Researcher: The target is a bacterial HicB-like antitoxin of toxin-antitoxin system domain-containing protein.

Target sequence: MKFKVIVHTAEEGGYWAEVPALPGCITEGDTWEELIVNLQDAIQGWLEVANNISTQESEDKIIEITV

Starting binder: SKEEMFEIAVAGLEEYVEPYEKELLKIAKKYGLNEEEIEKKVEEIYNLLVKNLKKAFRSIDSERYYNDIMEGAKTLLELLYNEVIKKIQ

In silico complex, binder last:
């Protein structure tokens, strides 16, 4: 799965980024490589919280799929 | 200042989250749902957003930064609200 990311140069150097599909998923990095690592962490954290919000009270089957 | 912008952002987030949690807990109490579970999920949403606020601190364009965090709070709390409502039906 791919996410579009908007990358900005920070006023004091380095980068910050936002993920339009995931509101509140923002991070920064001193280098491009650091920014990419931090983006991956921030996206994973956002999706983990969203996934954990779901609760099941149905008799239906619950499965987990990695994409 | 950046510190003032950060403090304003956290305060705004708390002012949005606290009343929302109070409403969710009222619903949970009325319908016998697990209040502790709801409190934990609200805390997870809040901690995620504060962590993200802190990680982007030096790069503050206060209007864009604040708006994105508040949209995040709205999105995730509405998702939780919808899940709570499903349990009532």
């Amino acid at each position: 799965m791919k996410f579009k990311v908007i990358v900005h140069t920070a006023e004091e150097g380095g980068y910050w980024a936002e993920v339009p599909a995931l509101p509140g998923c923002i991070t920064e990095g001193d280098t491009w490589e650091e920014l990419i690592v931090n983006l991956q962490d921030a996206i994973q954290g956002w999706l983990e919280v969203a996934n954990n919000i779901s609760t099941q009270e149905s008799e239906d089957k619950i499965i987990e799929i990695t994409v | 200042s950046k510190e003032e912008m950060f403090e304003i952002a956290v305060a705004g987030l708390e002012e949005y989250v606290e009343p929302y949690e109070k409403e969710l807990l009222k619903i949970a109490k009325k319908y016998g749902l697990n209040e502790e579970e709801i409190e934990k999920k609200v805390e997870e949403i809040y901690n995620l957003l504060v962590k993200n606020l802190k990680k982007a601190f030096r790069s503050i364009d206060s209007e864009r930064y604040y708006n994105d965090i508040m949209e995040g709070a709205k999105t995730l709390l509405e998702l939780l609200y919808n899940e709570v409502i499903k349990k009532i039906q």

Every structure and change in binding discussed here is predicted, not measured.

What does p.Asn52Trp/p.Leu76Ile do to the binder?

Modeller: Asn52, in helix 2, hydrogen-bonds to the backbone of target Gly24, and Leu76, in helix 3, rests against target Trp46, Ala50 and Ile53. Predicted affinity decreases sharply, and no reliable complex emerges, so the starting design stays. Tryptophan may be too bulky here, though the branched isoleucine could also be responsible.

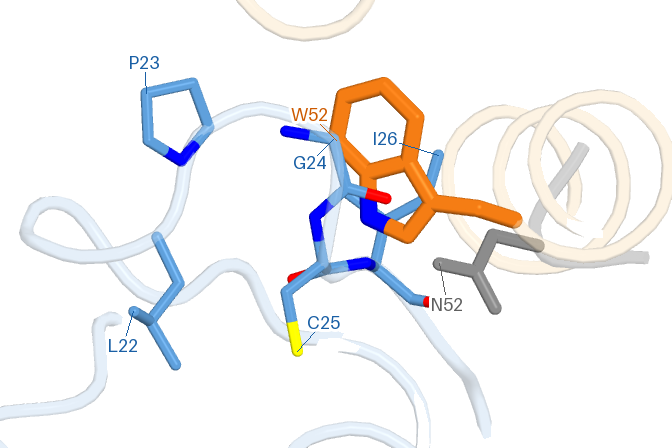
Binder p.Asn52Trp is overlaid on the earlier pose, with the old side chain gray, the new one orange, and target residues, including Pro23, Gly24 and Ile26, blue. Only one of the repeated predictions is pictured each time, with dashes for its possible hydrogen bonds; the text follows the consensus of the predictions, so the two can differ.

Researcher: What about p.Lys2Val/p.Leu79Val?

Modeller: Lys2, in helix 1, has no stable target contact, while Leu79, in helix 3, touches target Ala50 and Ile53. Predicted affinity is essentially unchanged, and neither replacement is kept. The shorter Val79 reaches only Ile53, and binder Leu80 and Glu83 lose that same partner, so this edge seems to tolerate looser packing.

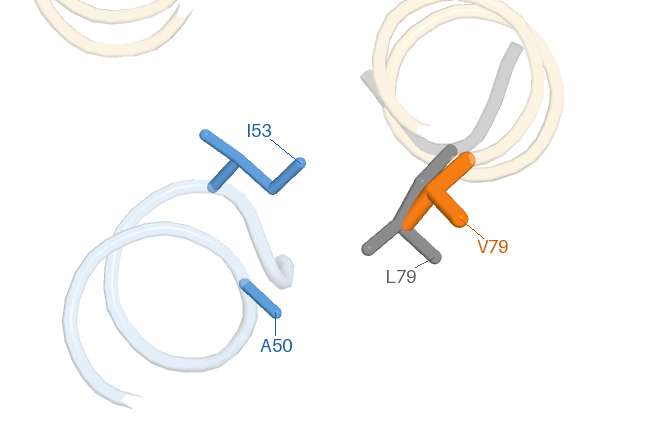
Binder p.Leu79Val is shown with target Ala50 and Ile53.

Researcher: And p.Leu49Asp/p.Lys55Glu, both in helix 2?

Modeller: Leu49 lies against target Gly24, and Lys55 forms a salt bridge with target Asp41. There is a large decrease in predicted affinity, with no dependable pose, and the pair is dropped. Burying a charge at 49 or facing an acid with another acid at 55 could each explain it.

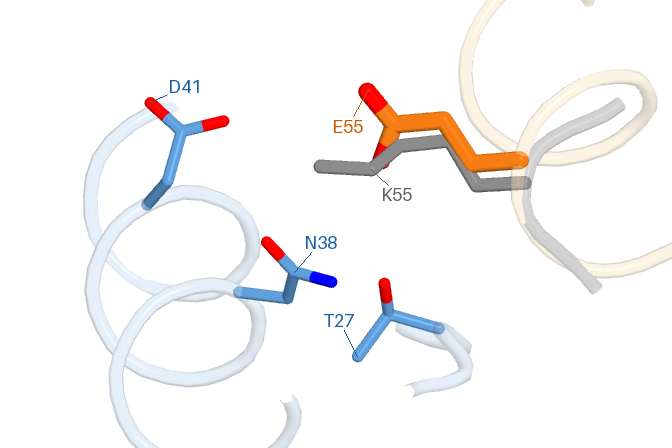
Binder p.Lys55Glu is shown with target Thr27, Asn38 and Asp41.

Researcher: How does p.Ser59Tyr/p.Lys87Asn fare?

Modeller: Ser59, in helix 2, hydrogen-bonds to target Glu28, and Lys87, in helix 3, grazes target Thr55. Predicted affinity stays about level, so the starting design remains. Tyr59 spreads over target Ala10, Tyr15, Trp16 and Glu28, and Asn87 hydrogen-bonds to target Gln56, yet the added contacts bring no evident benefit.

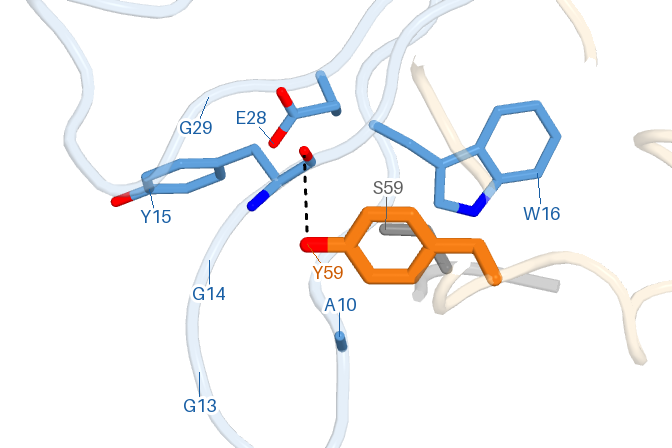
Binder p.Ser59Tyr appears among target residues including Ala10, Tyr15, Trp16 and Glu28.

Researcher: What happens with p.Glu44Tyr/p.Arg64Glu?

Modeller: Glu44, in helix 2, skims target Val49 and Asn52. Arg64, in helix 3, leans on target Trp16 and forms a salt bridge with target Glu18. Predicted affinity hardly moves, and neither is retained. Tyr44 meets target Asn52, while Glu64 keeps the Trp16 contact despite facing a like charge, suggesting that the bridge contributes little.

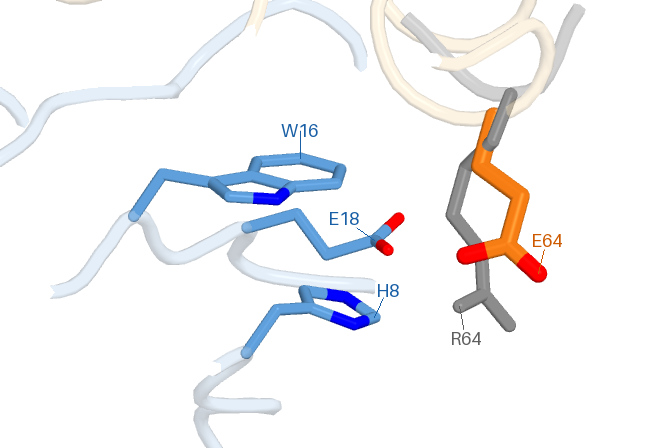
Binder p.Arg64Glu is shown with target His8, Trp16 and Glu18.

Researcher: What about p.Ile60Met/p.Leu79Met?

Modeller: Ile60, in the loop between helices 2 and 3, has no persistent target contact, and Leu79 touches target Ala50 and Ile53. Predicted affinity increases, making this the best design so far. Met79 keeps the same partners and Met60 still has no steady one, while binder Lys55 gains target Asn38 and binder Ser59 loses its hydrogen bond. These contacts do not clearly explain the gain.

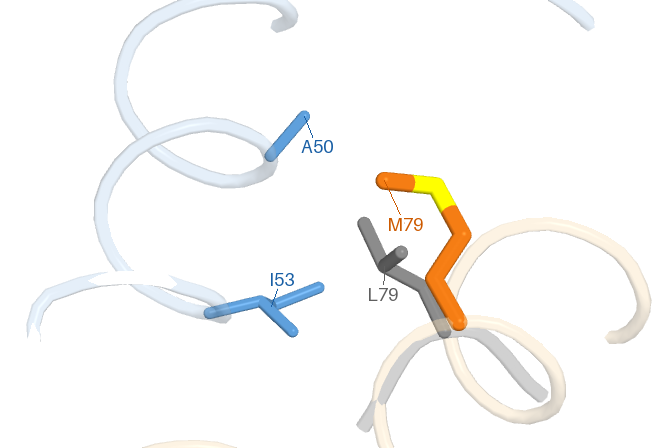
Binder p.Leu79Met is shown with target Ala50 and Ile53.

Researcher: From there, what does p.Asp68Ser/p.Met79Leu do?

Modeller: Asp68, in helix 3, hydrogen-bonds to the backbone of target Gly24, touches target Ile26 and sits near the like-charged target Glu18. Met79 covers target Ala50 and Ile53. Predicted affinity is much the same, so Asp68 and Met79 stay. Leu79 keeps both partners, while Ser68 retains only the bond between backbones. Relief of repulsion may offset the lost contacts.

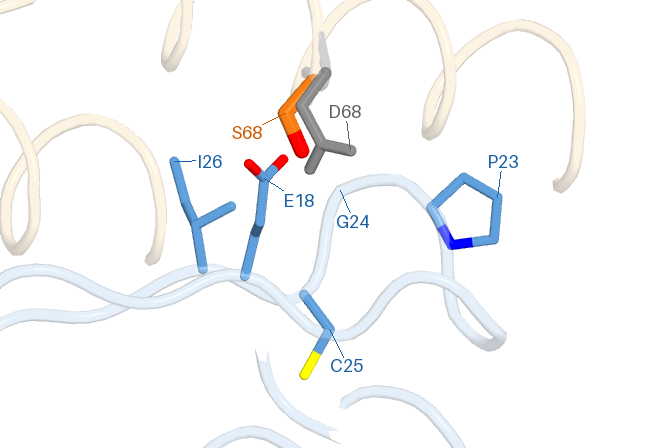
Binder p.Asp68Ser appears among target residues including Glu18, Gly24 and Ile26.

Researcher: And p.Glu44Lys/p.Leu53His, in helix 2?

Modeller: Glu44 only brushes target Val49 and Asn52, and Leu53 has no lasting target contact. The pair increases predicted affinity and is carried forward. Lys44 remains peripheral, but His53 now meets target Gly24 and Ile26. Binder Lys55 gains a salt bridge to target Glu28, while binder Asp68 lets go of Gly24 and Ile26. Histidine's polar ring plausibly suits exposed backbone beside a hydrophobic side chain, though the charge reversal at 44 may also help against this acidic target.

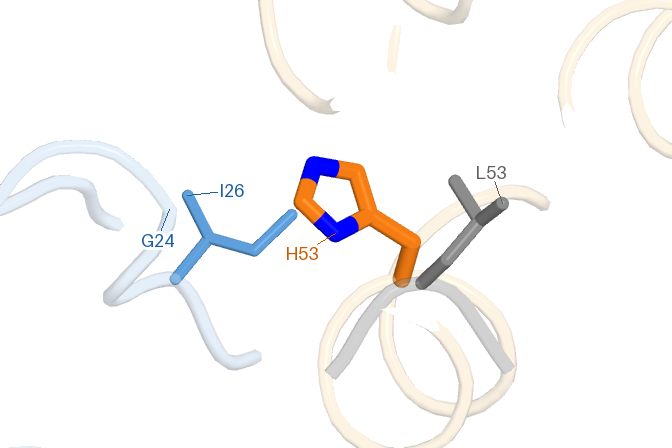
Binder p.Leu53His is shown with target Gly24 and Ile26.

Researcher: What does p.Asn52Leu do alone?

Modeller: It removes the asparagine that hydrogen-bonds to the backbone of target Gly24. Predicted affinity increases, and Leu52 joins the best design so far. It packs against target Ala42, while binder His53 picks up a hydrogen bond to the Gly24 backbone. A moderately sized hydrophobic residue probably works because it adds packing while its neighbour satisfies the polar backbone.

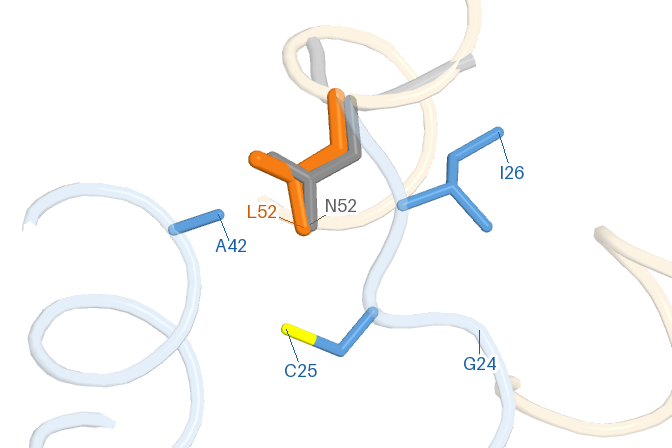
Binder p.Asn52Leu is shown with target Gly24, Cys25, Ile26 and Ala42.

Researcher: How about p.Met79Tyr?

Modeller: Met79 sits against target Ala50 and Ile53. Predicted affinity decreases steeply, so methionine stays. The binder adopts a different pose, with Tyr79 on target Gly45 and Glu48. The rigid ring probably does not fit where aliphatic side chains do.

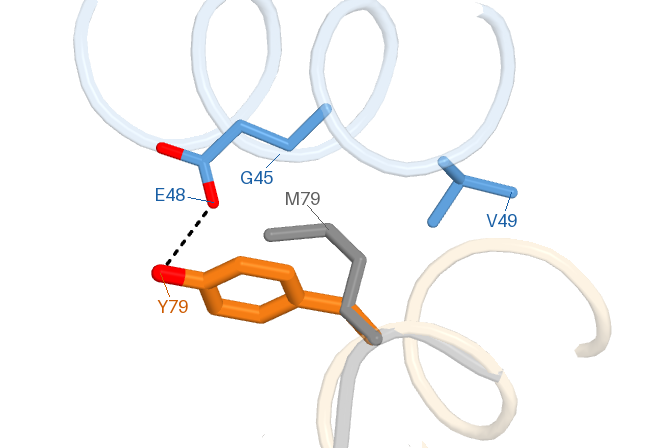
Binder p.Met79Tyr is shown with target Gly45, Glu48 and Val49, with the old binder overlaid on the new pose.

Researcher: And p.Met60Tyr?

Modeller: In the best design so far, loop residue Met60 has come to rest on target Trp16 and Ile26. With tyrosine, predicted affinity decreases, and Met60 is kept. Tyr60 touches the same partners, but binder Lys55 loses its packing against target Glu28, as does binder Ser59 against Trp16. The stiffer ring may displace its neighbours.

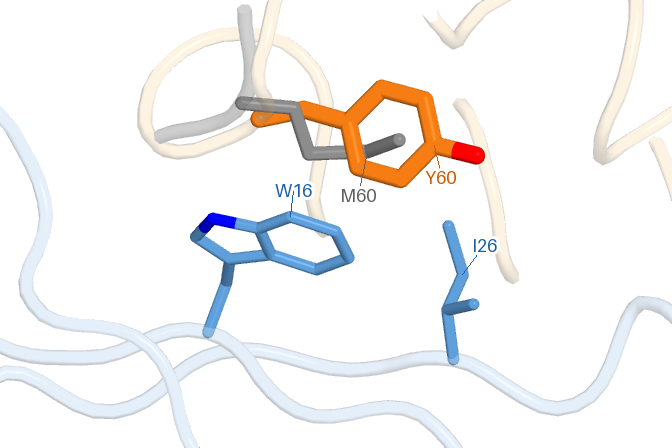
Binder p.Met60Tyr is shown with target Trp16 and Ile26.

Researcher: What about p.Met79Leu by itself?

Modeller: Met79 still contacts target Ala50 and Ile53. No appreciable change in predicted affinity follows, and methionine remains. Leucine makes the same contacts, so the two seem interchangeable. That hints that the earlier gain from the two methionines owes more to position 60, although the surrounding design has since changed.

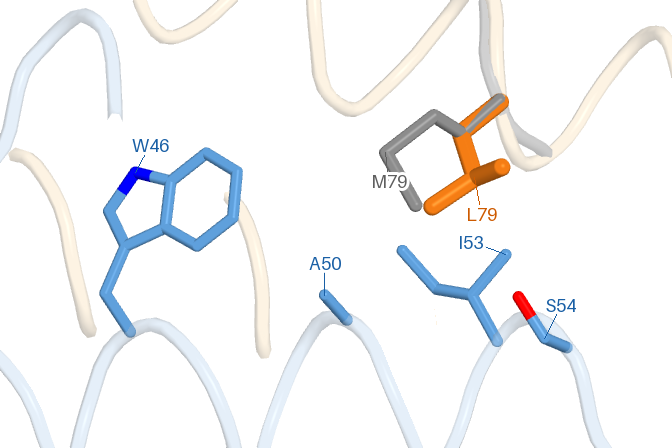
Binder p.Met79Leu is shown with target Trp46, Ala50, Ile53 and Ser54.

Researcher: What comes of p.Ile45Lys?

Modeller: Ile45, in helix 2, packs against target Ile53. Predicted affinity decreases greatly, and the replacement is discarded. The binder docks differently, leaving Lys45 without a steady partner. A charge probably disrupts the hydrophobic cluster around target Ile53.

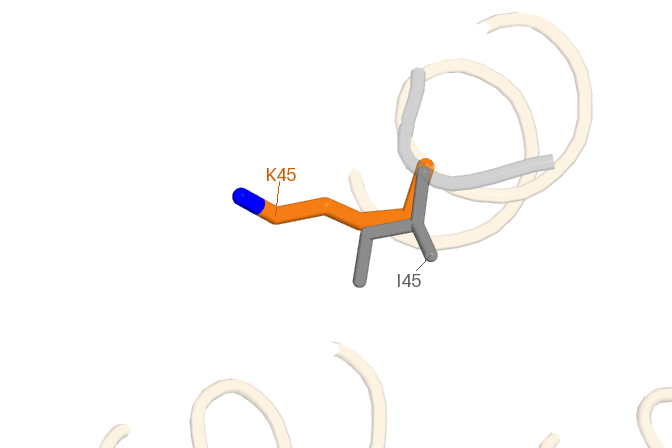
Binder p.Ile45Lys is shown with the old binder overlaid on the new pose and no target residue near enough to draw.

Researcher: How does p.His53Leu/p.Thr75Pro fare?

Modeller: His53 hydrogen-bonds to the backbone of target Gly24 and touches target Ile26. Thr75, in helix 3, lies against target Pro23 and Trp46. The decrease in predicted affinity is large, with no credible pose, so neither is kept. Proline may distort the helix, and leucine cannot make histidine's hydrogen bond.

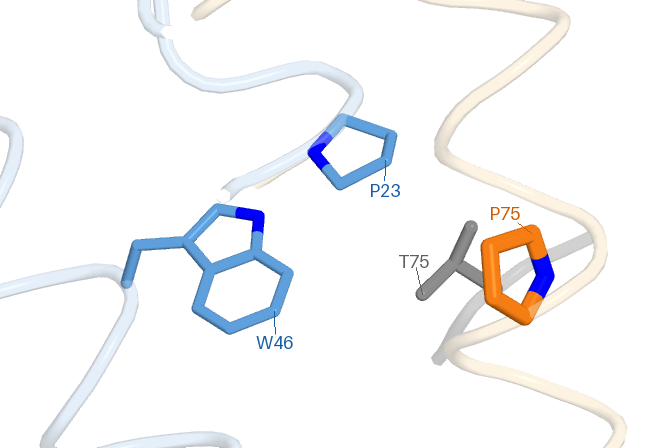
Binder p.Thr75Pro is overlaid on the earlier pose beside target Pro23 and Trp46.

Researcher: And p.His53Leu/p.Gly72Ile?

Modeller: His53 engages target Gly24 and Ile26, while Gly72, in helix 3, only just reaches target Pro23 and Gly24. Predicted affinity decreases sharply, and the pair is set aside. The binder cannot be placed reliably. Glycine may allow a close approach that isoleucine blocks, but that cannot be separated from losing histidine.

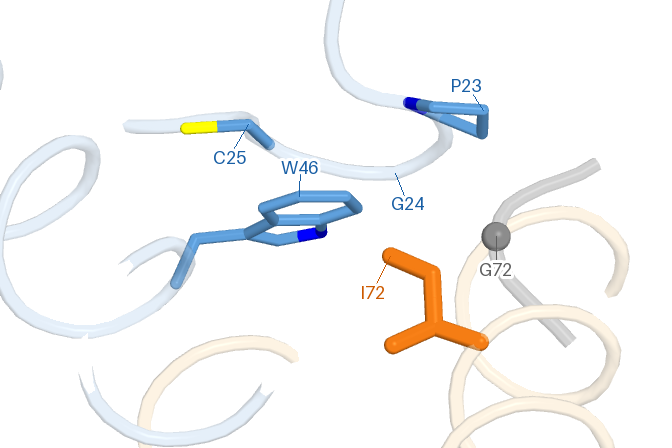
Binder p.Gly72Ile is shown with target Pro23, Gly24, Cys25 and Trp46.

Researcher: What about p.His53Leu/p.Thr75Tyr?

Modeller: His53 again starts on target Gly24 and Ile26, and Thr75 on target Pro23 and Trp46. Predicted affinity decreases by a wide margin, so neither is adopted. Tyr75 keeps both partners, but Leu53 has no steady contact and the pose shifts, parting binder Leu49, Lys55 and Ala56 from target Gly24, Asn38 and Ile26, respectively. Earlier designs tolerate Leu53, so bulk at 75 is a plausible but unproven cause.

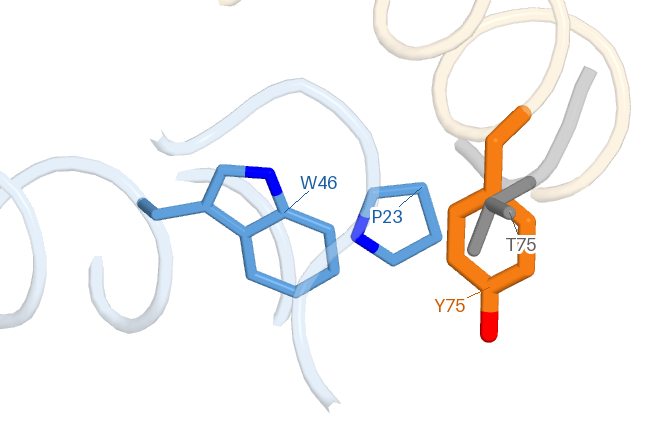
Binder p.Thr75Tyr is shown with target Pro23 and Trp46.

Researcher: Which design is best overall?

Modeller: The one carrying p.Glu44Lys/p.Asn52Leu/p.Leu53His/p.Ile60Met/p.Leu79Met. Its predicted affinity is far above the starting design's, and its interface is modelled with confidence.

Final binder: SKEEMFEIAVAGLEEYVEPYEKELLKIAKKYGLNEEEIEKKVEKIYNLLVKLHKKAFRSMDSERYYNDIMEGAKTLLEMLYNEVIKKIQ

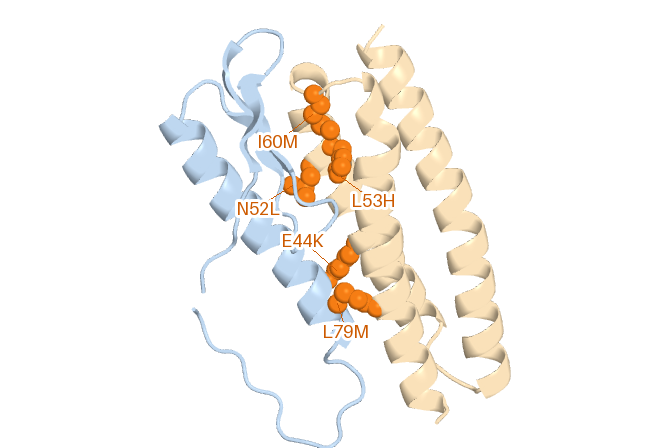
The whole final complex shows the target in pale blue and the binder in pale orange, with side chains that differ from the start as orange spheres.

Researcher: What does this target want from a binder?

Modeller: The predictions favor aliphatic side chains along the target helix bearing Ala42, Trp46, Val49, Ala50 and Ile53. Binder Ile45, Leu48, Leu52, Leu76, Met79 and Leu80 supply them. Leu52 is the only gain shown by a single replacement, and position 79 accepts methionine, leucine and apparently valine.

Around target Gly24, Ile26 and Trp16, the favored binder has leucine at 49, a hydrogen-bonding histidine at 53 and a flexible methionine at 60, with Lys55 pairing with target Glu28 nearby. Binder positions 59, 64 and 68 seem more permissive.

The predictions disfavor lysine at 45 and tyrosine at 79 or, less severely, at 60. With less certainty, because the replacements come in pairs, they also argue against acids at 49 and 55, tryptophan at 52, losing His53, bulk at 72, and proline or tyrosine at 75.